Engineer: The target is a tetratricopeptide repeat-containing protein from an unclassified Luteibacter, possibly one domain of it. The binder is a 79-residue minibinder. Here are the two sequences.

Target sequence: MSTEPFVIDALRAISHDTIALVRLFEAGNYEDAAHCARRIVTLAHDARLMRVWSAAIVVQTTLARDDRAMPHPVDAGVVGLVEEVERASAALDSDSPGDDGPSPLHRESDLHITSF

Starting binder sequence: SVEELEEKLKKLYISILESFIEMNREVRDLLEKLDALGEEGEKEMRELHEAHLKAINAYLDAFSTVWKAIQRARRAARA

In silico complex, binder last:
Amino acid sequence: MSTEPFVIDALRAISHDTIALVRLFEAGNYEDAAHCARRIVTLAHDARLMRVWSAAIVVQTTLARDDRAMPHPVDAGVVGLVEEVERASAALDSDSPGDDGPSPLHRESDLHITSF
Amino acid sequence: SVEELEEKLKKLYISILESFIEMNREVRDLLEKLDALGEEGEKEMRELHEAHLKAINAYLDAFSTVWKAIQRARRAARA
Repeated sequence: MSTEPFVIDALRAISHDTIALVRLFEAGNYEDAAHCARRIVTLAHDARLMRVWSAAIVVQTTLARDDRAMPHPVDAGVVGLVEEVERASAALDSDSPGDDGPSPLHRESDLHITSF
Repeated sequence: SVEELEEKLKKLYISILESFIEMNREVRDLLEKLDALGEEGEKEMRELHEAHLKAINAYLDAFSTVWKAIQRARRAARA
């Protein structure tokens, strides 16, 4: 089976939660943004989206501090998560139906960036 | 002053967190490669990720403790 419908559905849910996370982060609602990150962690783990999983854990960890809030959370973590979700979405779109899911870490295509 | 100390701690927190986030990008590449090894890599992948997460959490917990002490000192100074 190429890309499983489960992975496609998980990535759509992750994308929705990522959009919500960004809006909450921009609004300064870091506690609710951290909850979005936790959902993304679970979804990415279950779908074996390792890069998204790792990026989401960093966001969850850095945003899920005490309610007395750390000083201004670093937005680089949120940017990194968005980039990994976009990377996963692009990889899914570029896979042909004949492939067995996302390309492995790159075999030899051309100088494709997906394995970076 | 307490305000200067607070600003320095905020800058230090941001700087170190950005370094952890950058290092996490490299960890993501390693996790992906370890996952591709299947059974042989899965244990190492989880151990690497757990160690990385423990390190960042330990730092954030220590910084949170110091940060809260600074906030209490600010409130006491203004009362």

How does this starting design sit?

Analyst: Two binder helices lie against the target. On helix 1, K10 and Y13 rest on target P71, I14 and L17 on V74, and I21 on A76 and G77. Further along, N24 hydrogen-bonds to S54, R25 pairs with E83 and R28 with E84, while D29 and E32 both form salt bridges with R51. On helix 2, H49 and L53 cover I57, D61 pairs with R65, and W67 sits on P71. Everything here, structures and outcomes alike, comes from modelling, and no experiment has tested any of it.

Engineer: The first variant is D29E/K68N. In the parent sequence D29 holds target R51 by a salt bridge, and K68 has no lasting contact. Is the pair a favourable change for binding the target?

Analyst: No, it is predicted to be unfavourable. The model no longer settles on a binding position it trusts, so there are no new contacts to read. E29 keeps the negative charge but is longer than aspartate, which may suit R51 less well. K68N came along with it, so the blame can't be assigned. The parent sequence stays as it was.

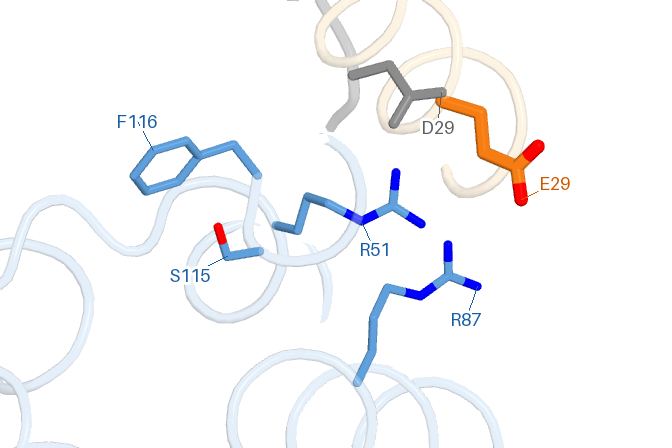
Close-up of D29E, with the old side chain in gray, the new one in orange and target residues R51, R87, S115 and F116 in blue. In every panel, a dashed line is a polar contact in that particular model; the discussion ignores those that don't recur across predictions.

Engineer: Next is E26M/D35N/L53I. E26 touches nothing lasting, D35 lies against target M50, and L53 covers I57 and T61. What does this do to the binding?

Analyst: It is predicted to enhance binding, so all three swaps join the parent sequence. I53 now covers I57 and V58, while M26 and N35 have no lasting contact. Elsewhere, E32 adds a salt bridge with target R87, H49 hydrogen-bonds to S54, and the backbone of R28 bonds to R51. The backbone bond from L60 to R65 is lost. The added polar contacts may explain the gain, but no single swap can be credited.

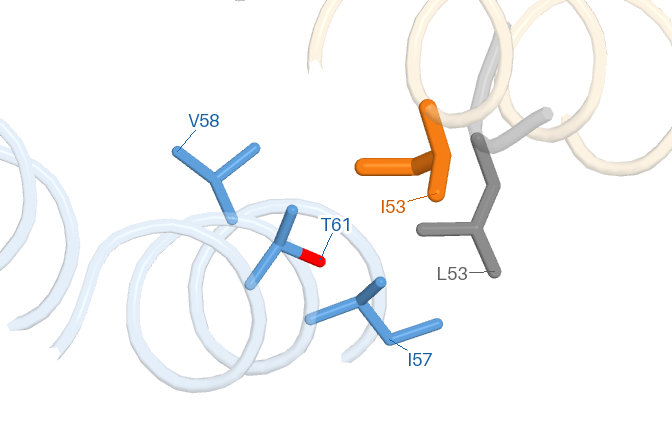
Close-up of L53I with target residues I57, V58 and T61.

Engineer: Now E32Y alone. E32 has salt bridges with target R51 and R87. Had the designers chosen this swap, would the binder hold onto the target more firmly?

Analyst: No, less firmly, by prediction. Y32 makes no lasting contact with the target. Tyrosine carries no negative charge, so it can't replace the pairing with two arginines, and that is the likely reason. The parent sequence keeps E32.

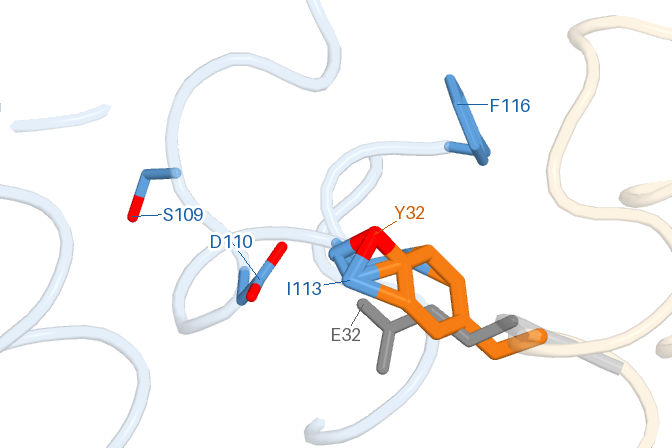
Close-up of E32Y, the old binder laid onto the new pose, with target residues S109, D110, I113 and F116.

Engineer: The next variant is L31F/W67F. L31 has no lasting contact, and the binder's W67 covers target A69, M70 and P71. Is it favourable?

Analyst: Yes, it is predicted to be favourable, and both swaps enter the parent sequence. F67 covers the same three residues as the tryptophan did, and F31 still has no lasting contact. Nearby, binder S64 hydrogen-bonds to target D67 and K68 forms a salt bridge with it, while F63 leaves P71. The smaller ring at 67 may leave room for those polar contacts, though L31F could also contribute.

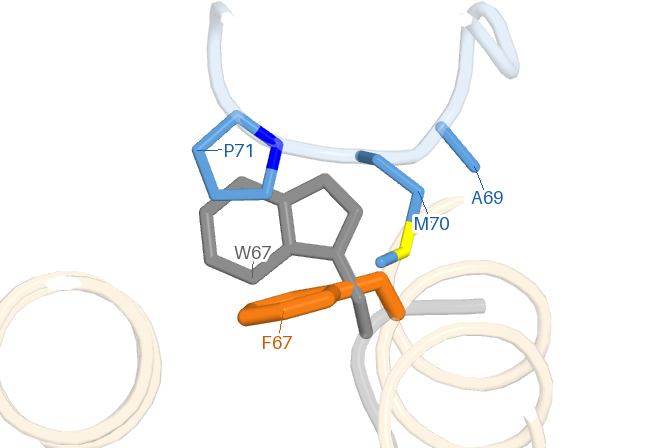
Close-up of W67F with target residues A69, M70 and P71.

Engineer: Then L17A/R46I/N57H. L17 rests on target V74, R46 only grazes H45, M50 and W53, and N57 hydrogen-bonds to R65. What is the effect on binding?

Analyst: It is predicted to leave binding unchanged, so the parent sequence is not altered. A17 still reaches V74, I46 lies more firmly against M50 and W53, and H57 swaps the bond to R65 for contact with T61. Possibly the added nonpolar contact at 46 offsets the lost hydrogen bond, but the three effects can't be separated.

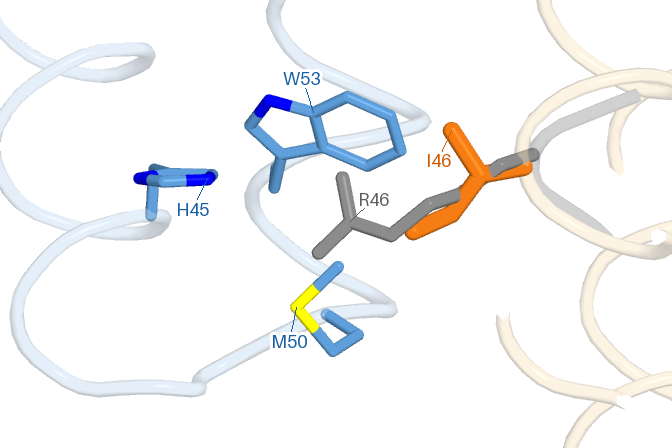
Close-up of R46I with target residues H45, M50 and W53.

Engineer: F20D is next, a single swap. F20 sits against target V58. Would the binder hold on more firmly with it?

Analyst: No, far less firmly, by prediction. The model finds no trustworthy placement for this variant. The likely reason is that a charged aspartate is a poor partner for nonpolar V58, where the phenylalanine ring fits. F20 stays in the parent sequence.

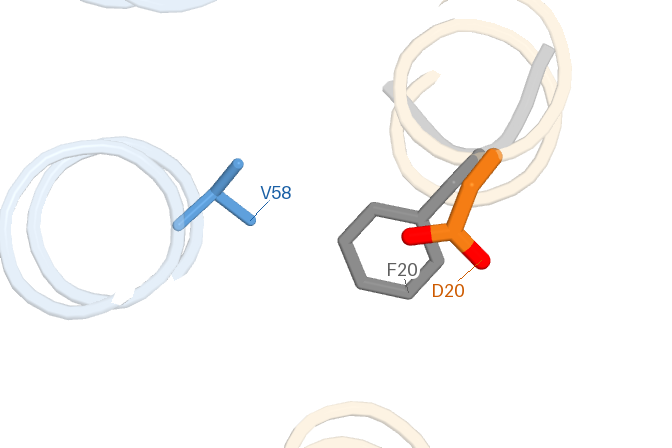
Close-up of F20D with target residue V58.

Engineer: What about Y13T/E18A/E32M? Y13 covers target M70 and P71, E18 lightly brushes A76, and E32 pairs with R51 and R87. Is this favourable?

Analyst: No, it is predicted to be strongly unfavourable, and the parent sequence is kept. Again no reliable pose emerges. The bundle removes an aromatic ring at 13 and a negative charge at 32, and either loss could matter. Only the charge has been probed alone, when E32Y also lowered predicted binding.

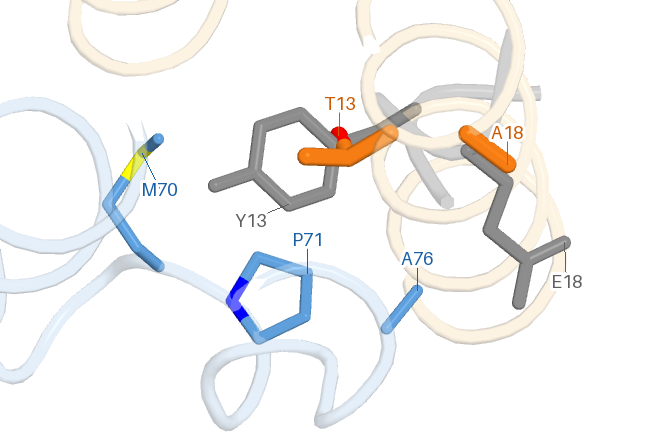
Close-up of Y13T and E18A, the variant laid onto the earlier design's pose, with target residues M70, P71 and A76.

Engineer: Now R28Y/E42K/F63Y. R28 pairs with target E84 and lies along R51, S54 and A55, with R51's like charge close by. E42 grazes M50, and F63 grazes M70. What happens?

Analyst: It is predicted to impair binding badly, with no dependable pose. The parent sequence stands. Losing the R28 salt bridge is one possible cause. Reversing the charge at 42 is another, and this variant can't tell them apart.

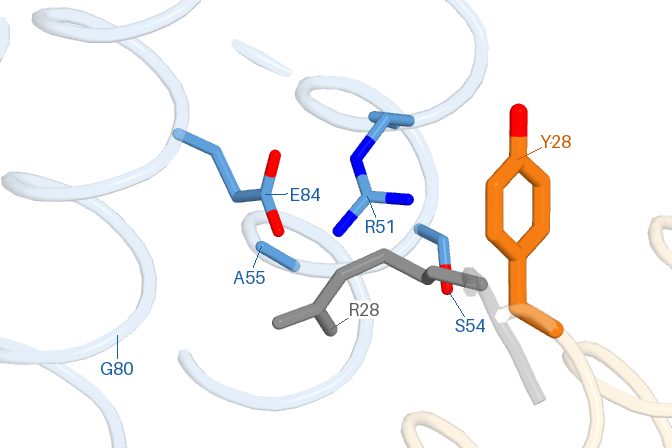
Close-up of R28Y, the variant laid onto the earlier design's pose, with target residues R51, S54, A55, G80 and E84.

Engineer: R28Y returns in R28Y/D29Y. R28 has the contacts just described, and D29 pairs with target R51. Does the binder hold more firmly?

Analyst: No, far less firmly, by prediction, so neither swap is carried forward. This time the pose is readable. Y28 rests on R51 and S54, and Y29 only skims R51. R25 picks up a salt bridge with E83, and I21 moves from A76 to V58. Two tyrosines replace two charged partners, and the new contacts probably don't repay the lost salt bridges.

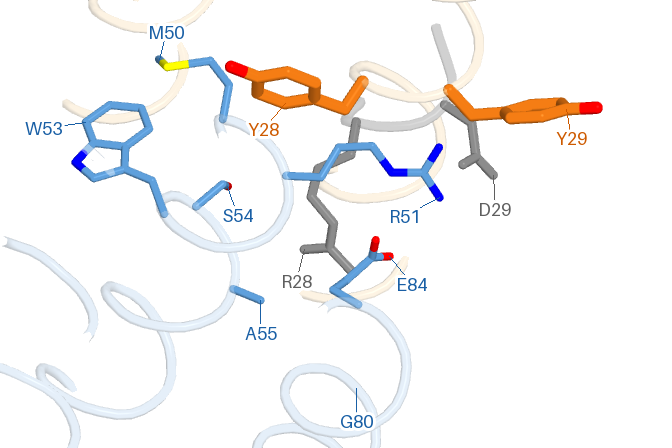
Close-up of R28Y and D29Y with target residues M50, R51, W53, S54, A55, G80 and E84.

Engineer: The next variant is F20W/M45E/I56R. F20 sits on target V58, M45 skims M50 and S54, and I56 skims T61. Is it favourable?

Analyst: No, it is predicted to be strongly unfavourable, and the parent sequence remains. No credible pose is found. Two nonpolar side chains become charged here, which probably disturbs a largely nonpolar surface. Whether F20W alone would be tolerated stays open.

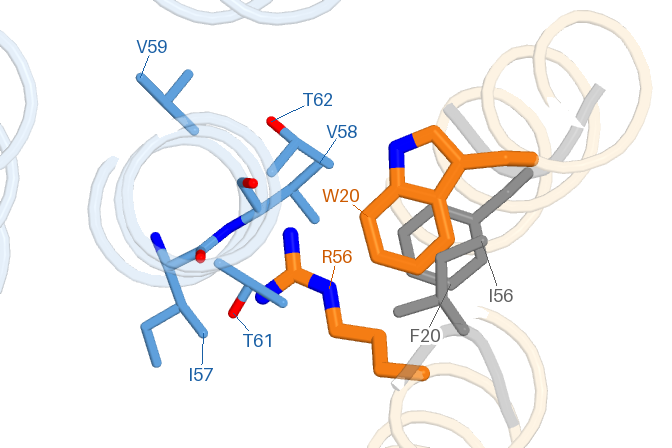
Close-up of I56R and F20W, the variant laid onto the earlier design's pose, with target residues I57, V58, V59, T61 and T62.

Engineer: Then R28I/S64M/Q71R. R28 pairs with target E84, S64 hydrogen-bonds to D67 and touches M70, and Q71 lies on A69. What does this do?

Analyst: It is predicted to impair binding, and the parent sequence doesn't change. I28 keeps contact with R51 and S54 but can't pair with E84. M64 covers R65, D67 and M70 without the hydrogen bond, and R71 stays on A69. E32 loses its salt bridge with R87, and binder R25 now lies near that arginine's like charge. The lost polar pairings are the likely cost, though no one swap is isolated.

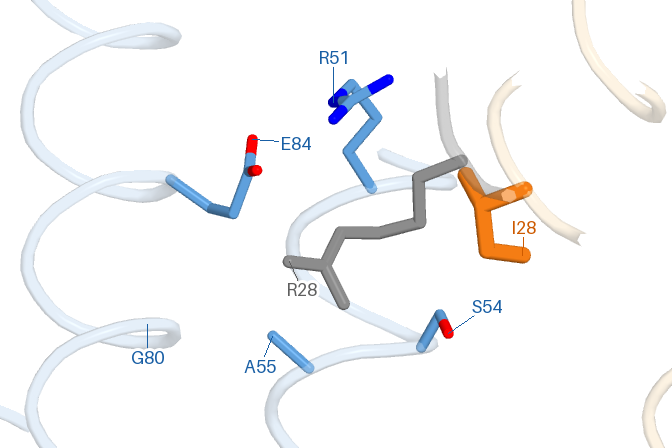
Close-up of R28I with target residues R51, S54, A55, G80 and E84.

Engineer: V2S is a single swap near the start of helix 1, where V2 has no lasting target contact. Would the binder hold on more firmly?

Analyst: Yes, far more firmly, by prediction, and S2 enters the parent sequence. S2 touches nothing either, yet the whole pose shifts. K10 moves from P71 to F116, Y13 leaves P71 to cover H72 and hydrogen-bond to it, and I14 lets go of V74. The contacts show what changes, but not why a swap at position 2 brings it about.

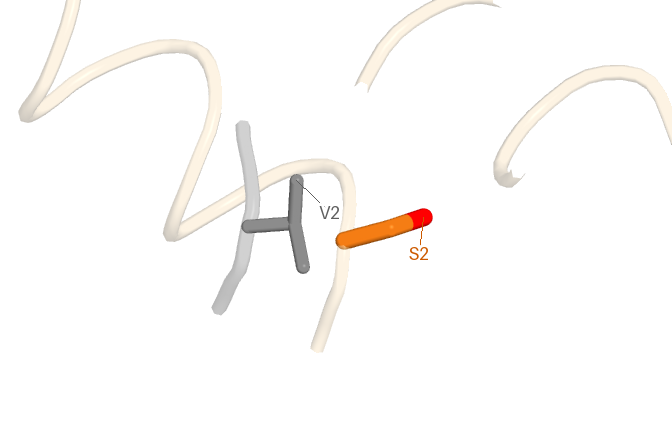
Close-up of V2S, the old binder laid onto the new pose, with no target residue close enough to be drawn.

Engineer: Against that new parent sequence comes Y13H/I56V. Y13 covers target M70, H72, I113 and F116 and hydrogen-bonds to H72, while I56 covers V58 and T61. Is it favourable?

Analyst: No, it is predicted to be strongly unfavourable, so both old residues stay. The pose shifts again. H13 sits on M70 and P71, K10 returns to P71, and L17 gives up H72 and I113 for V74. V56 keeps only T61. Histidine's smaller ring may not hold the pocket that tyrosine fills, but I56V could share the blame.

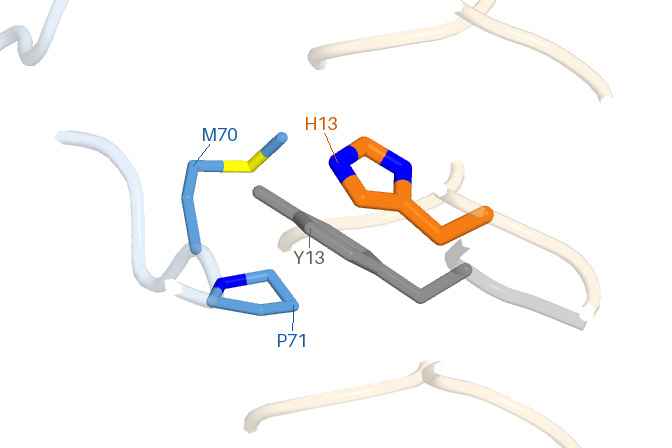
Close-up of Y13H, the old binder laid onto the new pose, with target residues M70 and P71.

Engineer: Now N35G/M45L/H52F. N35 hydrogen-bonds to target R48 and touches M50, M45 skims R48 and M50, and H52 skims S54 and V58. What is the effect?

Analyst: It is predicted to impair binding badly, and the parent sequence is retained. G35 and F52 have no lasting contact, while L45 gains W53. K10 and Y13 go back to P71, and Y13 loses H72. Glycine has no side chain to offer R48, which may contribute, but the bundle hides each swap's share.

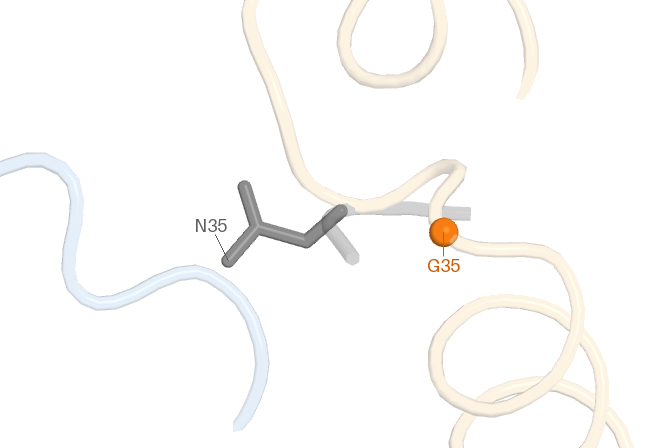
Close-up of N35G, the old binder laid onto the new pose, with no target residue close enough to be drawn.

Engineer: R28Y appears once more, in R28Y/F31T/I70G. R28 now pairs with target E83 and E84, F31 covers W53 and S54, and I70 rests on F116. Does the binder hold more firmly?

Analyst: No, about as firmly as before, by prediction, so the parent sequence is unchanged. Y28 spreads over R51, S54, A55, V58 and E84, and T31 touches M50 and W53. G70 hardly meets F116, but Q71 now covers it. In this pose, tyrosine's broad contact may make up for the lost salt bridges, with the other two swaps clouding the picture.

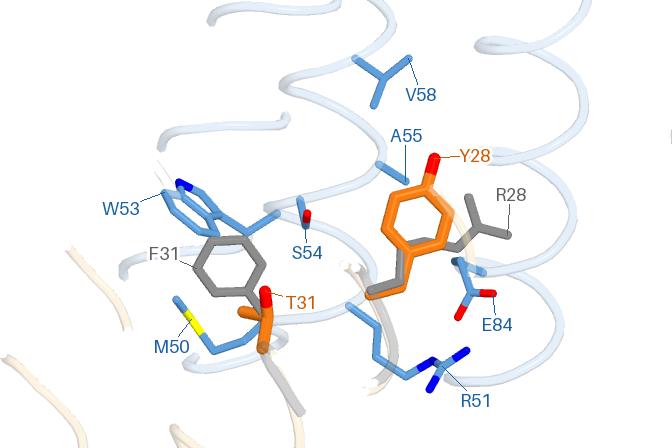
Close-up of R28Y and F31T with target residues M50, R51, W53, S54, A55, V58 and E84.

Engineer: F31M/E32Y follows. F31 covers target W53 and S54, and E32 forms a salt bridge with R51. Is the pair favourable?

Analyst: No, it is predicted to be strongly unfavourable, and neither swap is kept. M31 just grazes M50, and Y32 touches R51 without a salt bridge. The pose shifts, and K10 loses F116 while Y13 loses H72. The missing negative charge at 32 is a likely factor, in line with E32Y alone, though F31M may add to it.

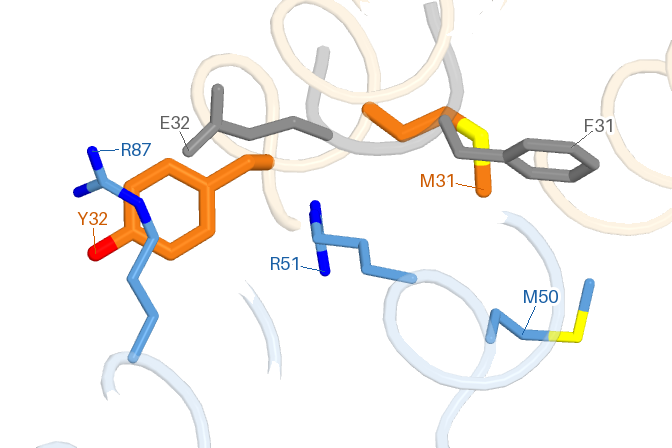
Close-up of F31M and E32Y, the old binder laid onto the new pose, with target residues M50, R51 and R87.

Engineer: F67W puts tryptophan back at 67, where binder F67 covers target A69, M70 and F116. What does it do?

Analyst: It is predicted to leave binding unchanged, and the parent sequence keeps F67. W67 covers M70, H72 and F116, giving up A69 for H72. Both side chains are large and aromatic, which probably explains why they serve equally well here.

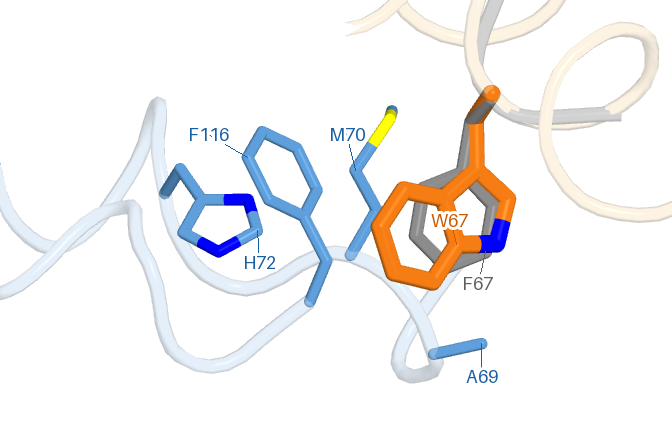
Close-up of F67W with target residues A69, M70, H72 and F116.

Engineer: The remaining variant is L60H/F67Y. L60 covers target T62, R65 and P73, and F67 has the contacts just given. Would it hold more firmly?

Analyst: No, about as firmly as before, by prediction, so the parent sequence stands. H60 trades T62 for M70. Y67 keeps all of F67's contacts, adds H72, and hydrogen-bonds through its side chain to the backbone of A69. Another aromatic ring at 67 probably preserves the contact there, but the extra bond brings no predicted net gain.

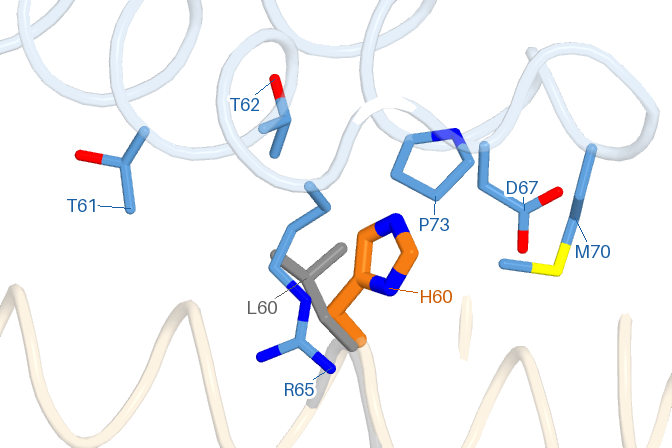
Close-up of L60H with target residues T61, T62, R65, D67, M70 and P73.

Engineer: Which sequence is the overall best, then?

Analyst: The parent sequence as it stands since V2S, carrying V2S, E26M, L31F, D35N, L53I and W67F. It is predicted to bind far better than the starting design.

Final binder sequence: SSEELEEKLKKLYISILESFIEMNRMVRDLFEKLNALGEEGEKEMRELHEAHIKAINAYLDAFSTVFKAIQRARRAARA

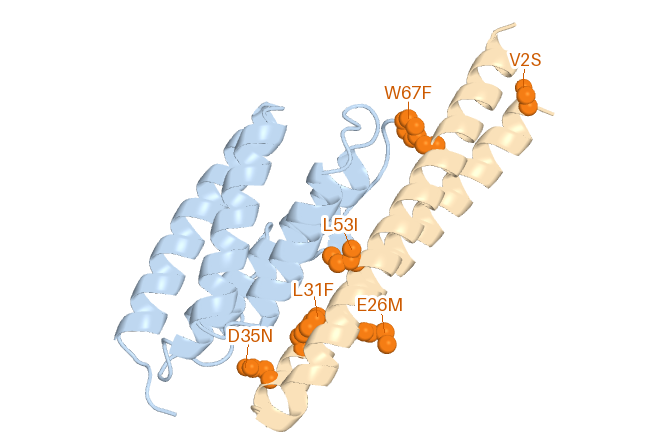
The whole final complex, target in pale blue and binder in pale orange, with the side chains that differ from the start as orange spheres.

Engineer: What does this target want from a binder?

Analyst: The predictions favor a nonpolar ring at 20, against target V58, T62 and P73. An acid there is the clearest thing to avoid, since F20D fails alone. They also favor a negative charge at 32 to pair with R51. E32Y is worse by itself, and every bundle that removes E32 is worse too. Aspartate at 29, facing the same arginine, looks worth keeping, though both swaps there came with others.

At 13, tyrosine suits the pocket of M70, H72, I113 and F116. Threonine and histidine both sit in losing bundles, so that lesson is probable rather than proven. At 67, any large aromatic seems to do. Asparagine at 35, bonded to R48, and a nonpolar residue at 56 are sensible to keep, with the same caution about bundles.

Position 28 depends on its surroundings. Arginine pairs with E83 and E84, yet tyrosine is tolerated in the final pose after appearing in losing bundles earlier. Position 60 accepts histidine as well as leucine.

Finally, V2S gives a large predicted gain without touching the target, so positions outside the interface deserve testing too.